Biochemist: The target is a bacterial thioredoxin-like fold domain-containing protein: MMQVKILSTPACGECAKAKKLLEEIKPQYPELVVEEVDMATPEGQEIISKYMIMSSPGVIINGELFSTGALDKQKLIEKLDNLK

The starting binder is a nanobody, numbered sequentially rather than by an antibody scheme: QVQLVESGGGLVQAGGSLRLSCAVSGRTDSIGNVGWFRQAPGKEREFVATIDWSLGVTLYADSVKGRFTISRDTAKNMVFLQMNSLKIEDTALYYCAVDTIPEFRFAVEPEEYDYWGQGTQVTVSS

Predicted structure:
Amino acid sequence: MMQVKILSTPACGECAKAKKLLEEIKPQYPELVVEEVDMATPEGQEIISKYMIMSSPGVIINGELFSTGALDKQKLIEKLDNLK
Amino acid sequence: QVQLVESGGGLVQAGGSLRLSCAVSGRTDSIGNVGWFRQAPGKEREFVATIDWSLGVTLYADSVKGRFTISRDTAKNMVFLQMNSLKIEDTALYYCAVDTIPEFRFAVEPEEYDYWGQGTQVTVSS
Repeated sequence: MMQVKILSTPACGECAKAKKLLEEIKPQYPELVVEEVDMATPEGQEIISKYMIMSSPGVIINGELFSTGALDKQKLIEKLDNLK
Repeated sequence: QVQLVESGGGLVQAGGSLRLSCAVSGRTDSIGNVGWFRQAPGKEREFVATIDWSLGVTLYADSVKGRFTISRDTAKNMVFLQMNSLKIEDTALYYCAVDTIPEFRFAVEPEEYDYWGQGTQVTVSS
């Protein structure tokens, strides 16, 4: 089970890079499910409050905060590989 | 150069409500976060809540979640803190503060804030 939520804001360069990275690796992880949540929505505000997300993007994997800011490819792959 | 003036503090019984206001003036063209902090006697200044001026997204300290609501009125250059279900431990001098960070990022540490108000006292009695 690999459920990833990405919290983003409009006009956010690091958010765009993170989404592109997630799309790039998706063929290697057939169980990967990615949901994008806008920080300004009620759902986004609830997630910010729950995890104390301080910057964009916020990346949550299987209900645990994984990163904020720039998404690191190697750390992401290591995390997902451990979930196999 | 940003000037901040808090108002709305006072004495209130536990369980009651108060609404704090923060008037922001001066150079307001680069406001990032506007936040509320509090300081009880003998304690360090503690984060309460912050709002991103441009996006209106908010962040709260765990101790106030569900009880306090931060909001802003960009036309009036005002930030508000609605405090409900007040507890004795909410007694403190409340400050508003502004950072001028050019990118979106919540600021929760006092050191991240560039300009500060004089504070308004909130006293909660049993």

Structural biologist: All the structures and binding outcomes here are computed predictions, not measurements.

Biochemist: Is the variant changing the binder's leucine 59 to alanine, in CDR2, going to bind worse?

Structural biologist: Yes, it is predicted to. Leu59 rests against target Met52, and with alanine the binder has no reliable placement. The short methyl group probably cannot maintain that hydrophobic contact.

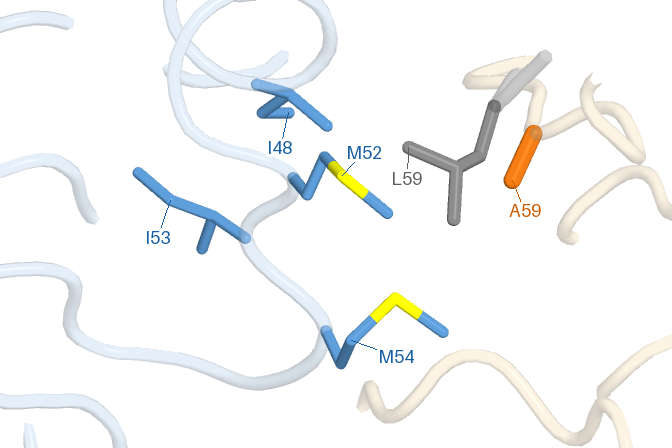
Leucine 59 to alanine, with the old side chain gray, the new one orange, and target Ile48, Met52, Ile53 and Met54 blue. Throughout, dashed lines are the polar contacts of just the one model drawn; only those that persist from model to model count as bonds in the text.

Biochemist: Would you expect leucine 59 to aspartate, with phenylalanine 104 to valine in CDR3, to loosen the binder's hold?

Structural biologist: Yes, the modelled hold loosens, and the pose becomes uncertain. Phe104 ordinarily meets target Thr9, Met39, Ser55 and Ser56. Losing that ring or placing a charge beside target Met52 could each be costly.

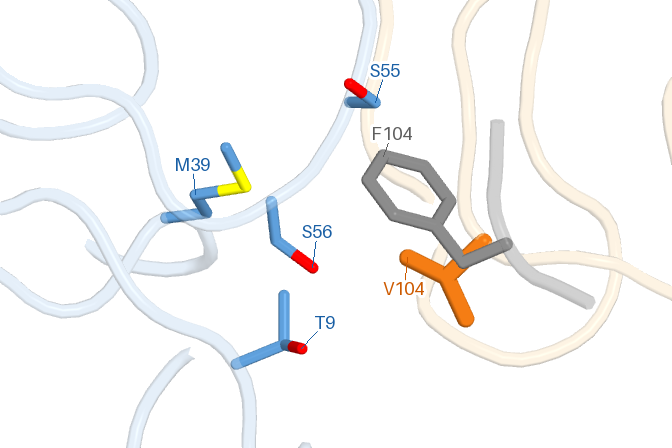
Phenylalanine 104 to valine, overlaid on the earlier pose near target Thr9, Met39, Ser55 and Ser56.

Biochemist: How does leucine 55 to tyrosine, with phenylalanine 104 to tyrosine, compare with the current lead?

Structural biologist: It probably underperforms, with no dependable complex predicted. Leu55 in CDR2 lies against target Thr9. Extra bulk there, or burying a hydroxyl at 104, might interfere.

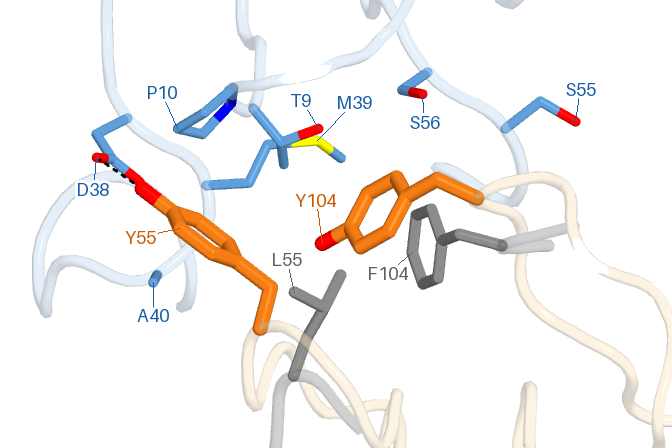
Leucine 55 and phenylalanine 104 to tyrosine, near target Thr9, Pro10, Met39 and Ser55.

Biochemist: Will leucine 59 to phenylalanine, with phenylalanine 104 to tryptophan, bind worse?

Structural biologist: Yes, worse in the prediction, and without a clear pose. Both side chains stay hydrophobic but grow, so crowding near target Met52 or Met39 is possible.

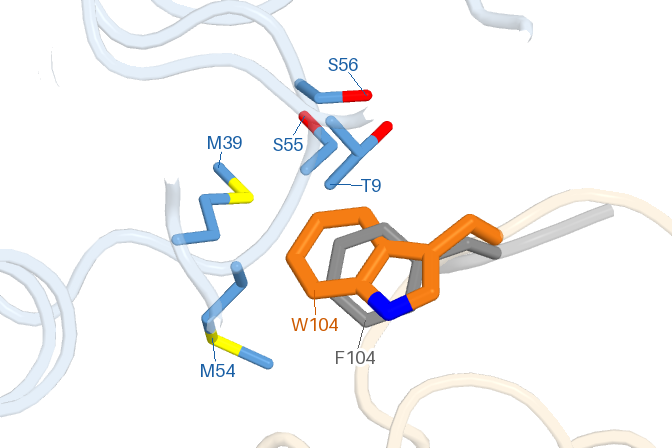
Phenylalanine 104 to tryptophan, near target Thr9, Met39 and Met54.

Biochemist: Would leucine 59 to isoleucine, with phenylalanine 106 to tyrosine, loosen the hold?

Structural biologist: Yes, it is expected to. Phe106 in CDR3 contacts target Ile48 and Met54, and forms a backbone-to-backbone hydrogen bond with the latter. The variant cannot be placed reliably. A hydroxyl may suit that oily patch poorly, or isoleucine's branching may disturb packing at 59.

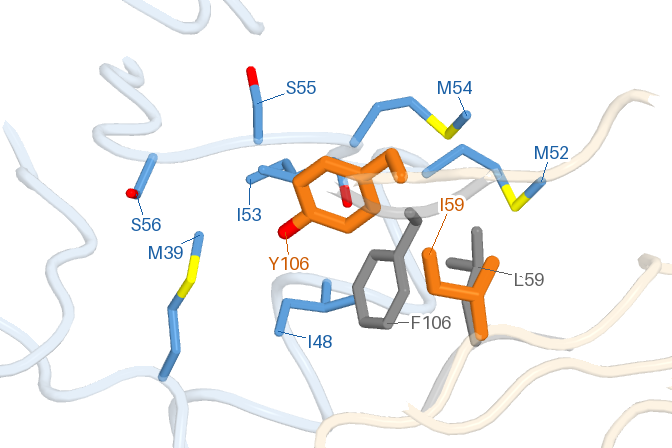
Phenylalanine 106 to tyrosine and leucine 59 to isoleucine, overlaid on the earlier pose near target Ile48, Met52 and Met54.

Biochemist: Evaluate leucine 55 to phenylalanine alone against the current lead.

Structural biologist: It probably underperforms. Leucine's contact with target Thr9 gives way to an uncertain pose, suggesting that a rigid aromatic ring fits less well here.

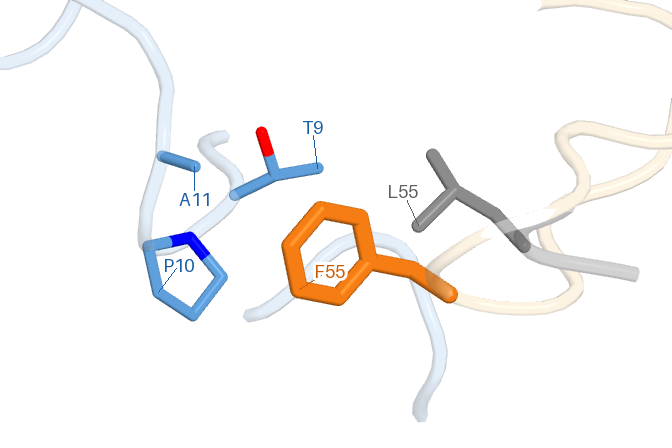
Leucine 55 to phenylalanine, near target Thr9, Pro10 and Ala11.

Biochemist: Take valine 57 to leucine, threonine 58 to serine, phenylalanine 104 to tryptophan and arginine 105 to lysine. Is binding going to be worse?

Structural biologist: Yes, predicted binding is worse. In the current lead, Val57 meets target Ala40 and Gln45, while Thr58 hydrogen-bonds to that glutamine. The variant has no trustworthy pose. Trp104 appears in another setback, but no mutation can be singled out.

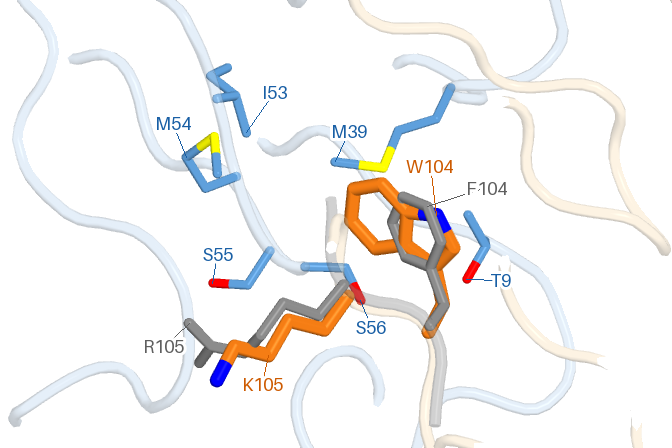
Phenylalanine 104 to tryptophan and arginine 105 to lysine, near target Met39, Met54 and Ser55.

Biochemist: Would you expect arginine 105 to glutamine, with valine 108 to isoleucine, both in CDR3, to loosen the hold?

Structural biologist: No, the predicted hold tightens, and this becomes the current lead. Gln105 only grazes target Met54 and Ser55, as arginine does, and Ile108 keeps valine's contact with Met54. Fuller packing or removal of a charge might help, but the unchanged contacts don't say which.

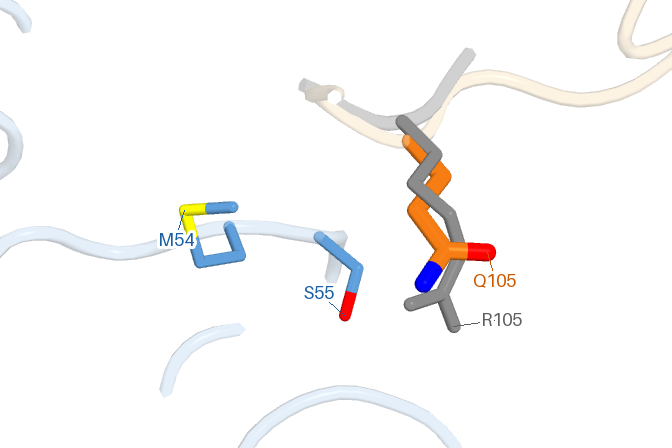
Arginine 105 to glutamine, near target Met54 and Ser55.

Biochemist: How does valine 57 to threonine compare with that lead?

Structural biologist: It is predicted to underperform badly. Val57 now nestles against target Met39, Ala40 and Gln45, whereas threonine leaves the binder's placement unresolved. The two are nearly the same shape, so the likely problem is a hydroxyl replacing a methyl against a largely nonpolar surface.

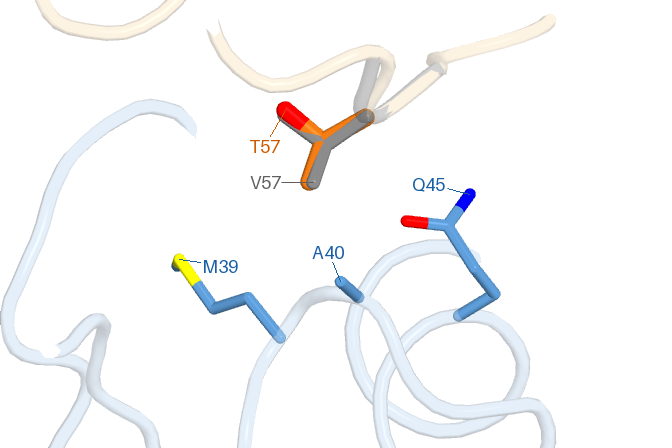
Valine 57 to threonine, overlaid on the earlier pose near target Met39, Ala40 and Gln45.

Biochemist: Is valine 57 to leucine, by itself, going to bind worse?

Structural biologist: No, it is predicted to bind better, and Leu57 joins the current lead. It keeps target Met39 and Ala40 but gives up Gln45. The longer hydrocarbon may fit the nonpolar pair more closely, a benefit the accompanying mutations could mask in the earlier Leu57 variant.

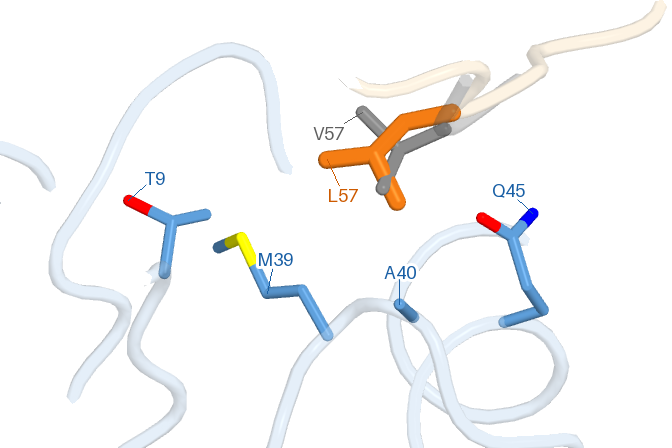
Valine 57 to leucine, near target Thr9, Met39, Ala40 and Gln45.

Biochemist: Would leucine 57 to glutamate, with phenylalanine 104 to arginine, loosen the hold?

Structural biologist: Yes, the computed hold weakens sharply, and no convincing pose remains. Both original residues touch target Met39. Charged replacements would presumably have to shed water there with little compensation.

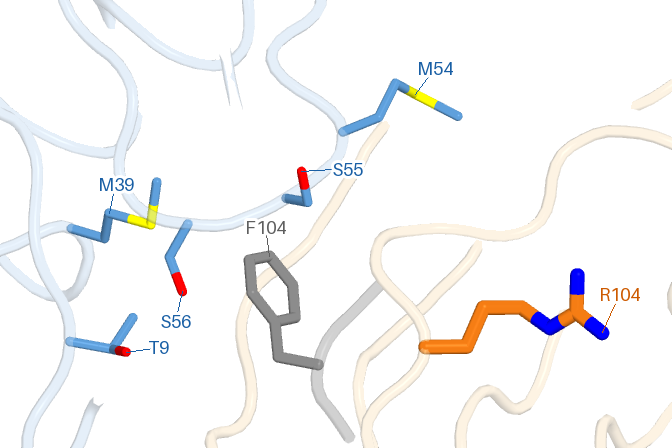
Phenylalanine 104 to arginine, overlaid on the earlier pose near target Met39, Ser55 and Ser56.

Biochemist: Evaluate changing both leucine 57 and leucine 59 to isoleucine.

Structural biologist: It probably falls far below the current lead. Leu57 covers target Met39 and Ala40, and Leu59 target Met52 and Met54, but the variant has no settled placement. Isoleucine is the same size and branches nearer the backbone, so shape seems to matter at one or both sites.

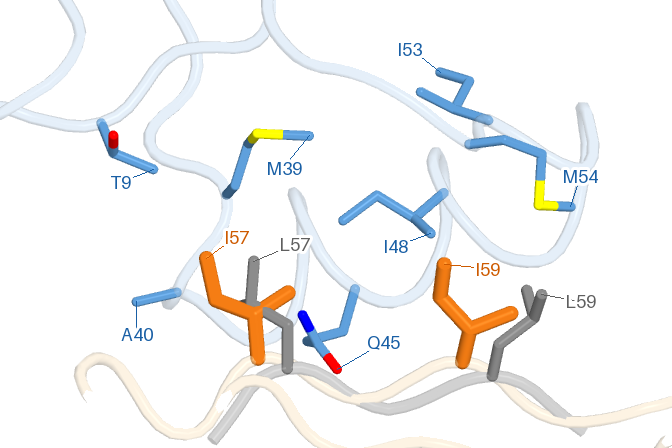
Leucines 57 and 59 to isoleucine, near target Met39, Ala40, Ile48 and Met54.

Biochemist: Will leucine 55 to methionine, leucine 57 to isoleucine, threonine 58 to asparagine and phenylalanine 106 to leucine bind worse together?

Structural biologist: Yes, modelled binding is worse. Yet each replacement keeps its partners, including the hydrogen bonds to target Gln45 and Met54, so the contacts don't explain the decline. They do suggest that Ile57 is compatible with a defined pose.

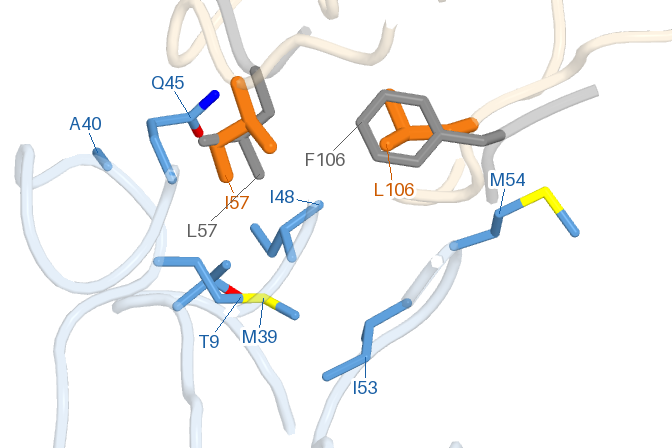
Leucine 57 to isoleucine and phenylalanine 106 to leucine, near target Met39, Ala40, Ile48 and Met54.

Biochemist: Would you expect leucine 55 to aspartate, with phenylalanine 106 to tryptophan, to loosen the hold?

Structural biologist: Yes, a large loss is predicted. The original contacts with target Thr9 and Met54 can no longer be assigned. Aspartate removes nonpolar surface, while tryptophan's bulk might pull the backbone hydrogen bond apart.

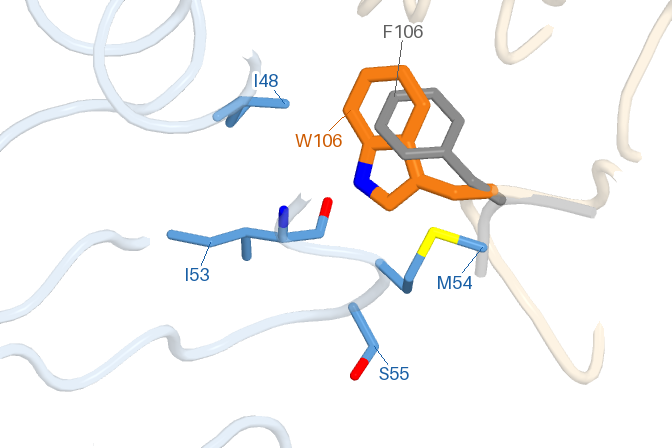
Phenylalanine 106 to tryptophan, overlaid on the earlier pose near target Ile48 and Met54.

Biochemist: How does leucine 59 to glycine, with alanine 107 to leucine, compare with the current lead?

Structural biologist: It probably does much worse, and its pose is doubtful. Glycine removes the side chain lying against target Met52 and Met54, echoing the alanine variant. The binder's Ala107 only brushes Met54, and leucine may not fit there.

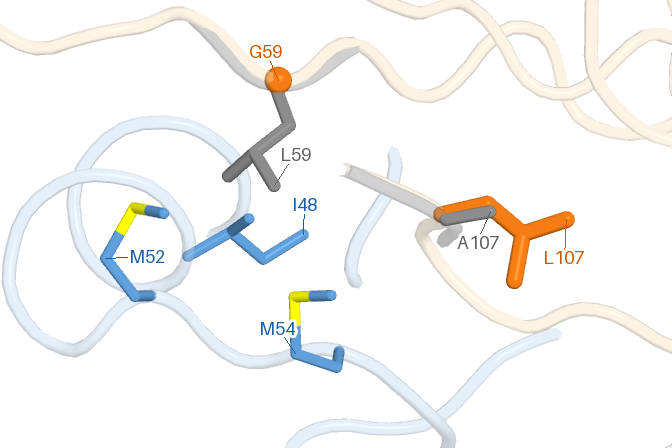
Leucine 59 to glycine and alanine 107 to leucine, overlaid on the earlier pose near target Ile48, Met52 and Met54.

Biochemist: Consider isoleucine 31 to threonine, aspartate 99 to serine, isoleucine 101 to aspartate and alanine 107 to proline. Will that bind worse?

Structural biologist: Yes, far worse by prediction, with no reliable complex. Ile31 in CDR1 and Asp99 and Ile101 in CDR3 make no lasting target contact, and Ala107 makes little. Lost contacts cannot explain it, though altered loop shape might, since proline restricts the backbone.

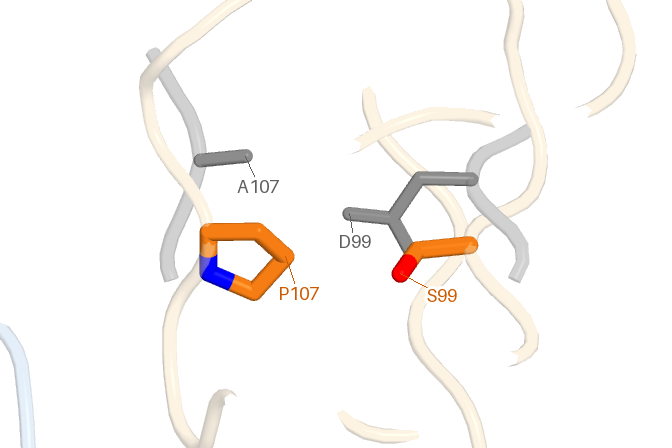
Alanine 107 to proline and aspartate 99 to serine, with no target residue close enough to draw.

Biochemist: Would aspartate 52 to tryptophan, threonine 58 to isoleucine, threonine 100 to glutamate and proline 102 to lysine loosen the hold?

Structural biologist: No, it is predicted to tighten, and all four enter the current lead. Ile58 loses threonine's hydrogen bonds to target Gln45 and merely skims that residue and Ile48. Binder positions 52, 100 and 102 lack consistent contacts before and after. However, Phe104 gains target Met54 and Phe106 regains target Ile48, so the loops may seat better, though no single mutation can take credit.

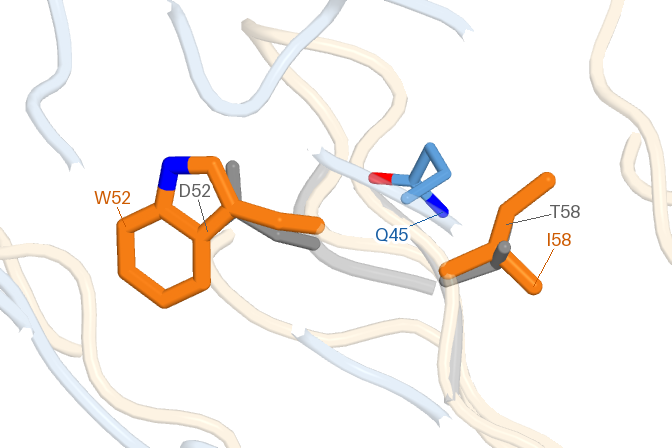
Threonine 58 to isoleucine and aspartate 52 to tryptophan, with target Gln45.

Biochemist: Evaluate glutamine 105 to glycine, with isoleucine 108 to phenylalanine.

Structural biologist: It probably underperforms the current lead by a wide margin. Gly105 loses the light contact with target Ser55. Phe108 still meets target Met54, but that methionine gains the binder's Leu59 and loses Phe104. Glycine's flexibility or the larger ring may unsettle CDR3 packing.

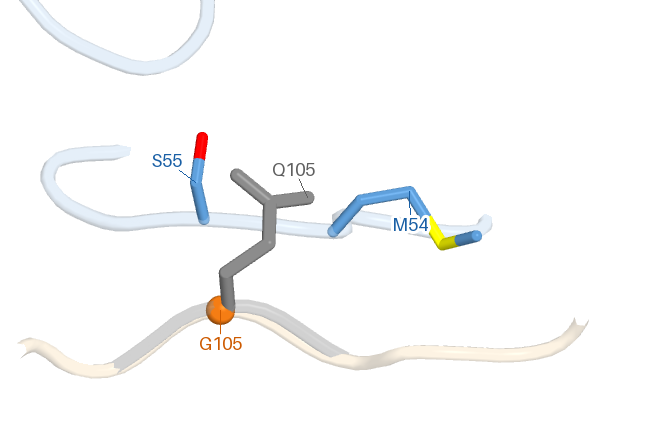
Glutamine 105 to glycine, near target Met54 and Ser55.

Biochemist: Which design is best overall?

Structural biologist: The one carrying Trp52, Leu57, Ile58, Glu100, Lys102, Gln105 and Ile108. Its interface is confidently modelled, and it is predicted to bind far better than the start: QVQLVESGGGLVQAGGSLRLSCAVSGRTDSIGNVGWFRQAPGKEREFVATIWWSLGLILYADSVKGRFTISRDTAKNMVFLQMNSLKIEDTALYYCAVDEIKEFQFAIEPEEYDYWGQGTQVTVSS

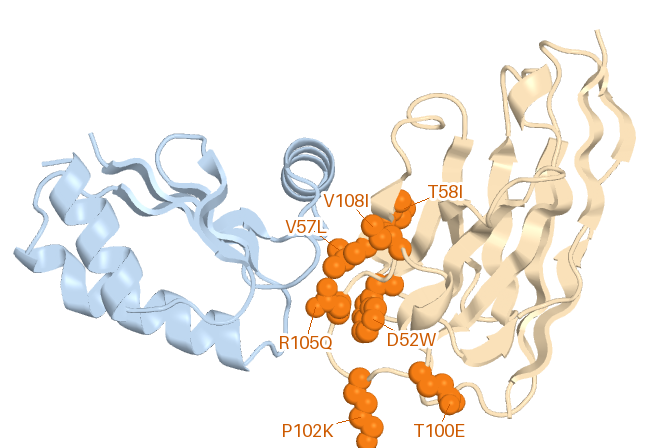
The final complex, with the target pale blue, the binder pale orange and side chains that differ from the start as orange spheres.

Biochemist: What does this target want from a binder?

Structural biologist: The predictions favor well-fitted hydrophobic side chains around its methionines. In CDR2, that means Leu55 on target Thr9 and Pro10, Leu57 on target Met39 and Ala40, and Leu59 on target Met52. In CDR3, Phe104, Phe106 and Ile108 converge on target Met54. Phe104 also covers target Met39, Ser55 and Ser56, while Phe106 reaches target Ile48 and supplies the backbone hydrogen bond to Met54. Framework Lys65 hydrogen-bonds to target Ser49, though no variant tests it, whereas the bonds to target Gln45 appear dispensable.

The predictions disfavor phenylalanine at binder position 55, polarity at 57 and truncation at 59. Less directly, since the mutations come in combinations, they argue against charges on the hydrophobic contacts, replacing Phe104 or Phe106, and putting glycine at 105 or proline at 107.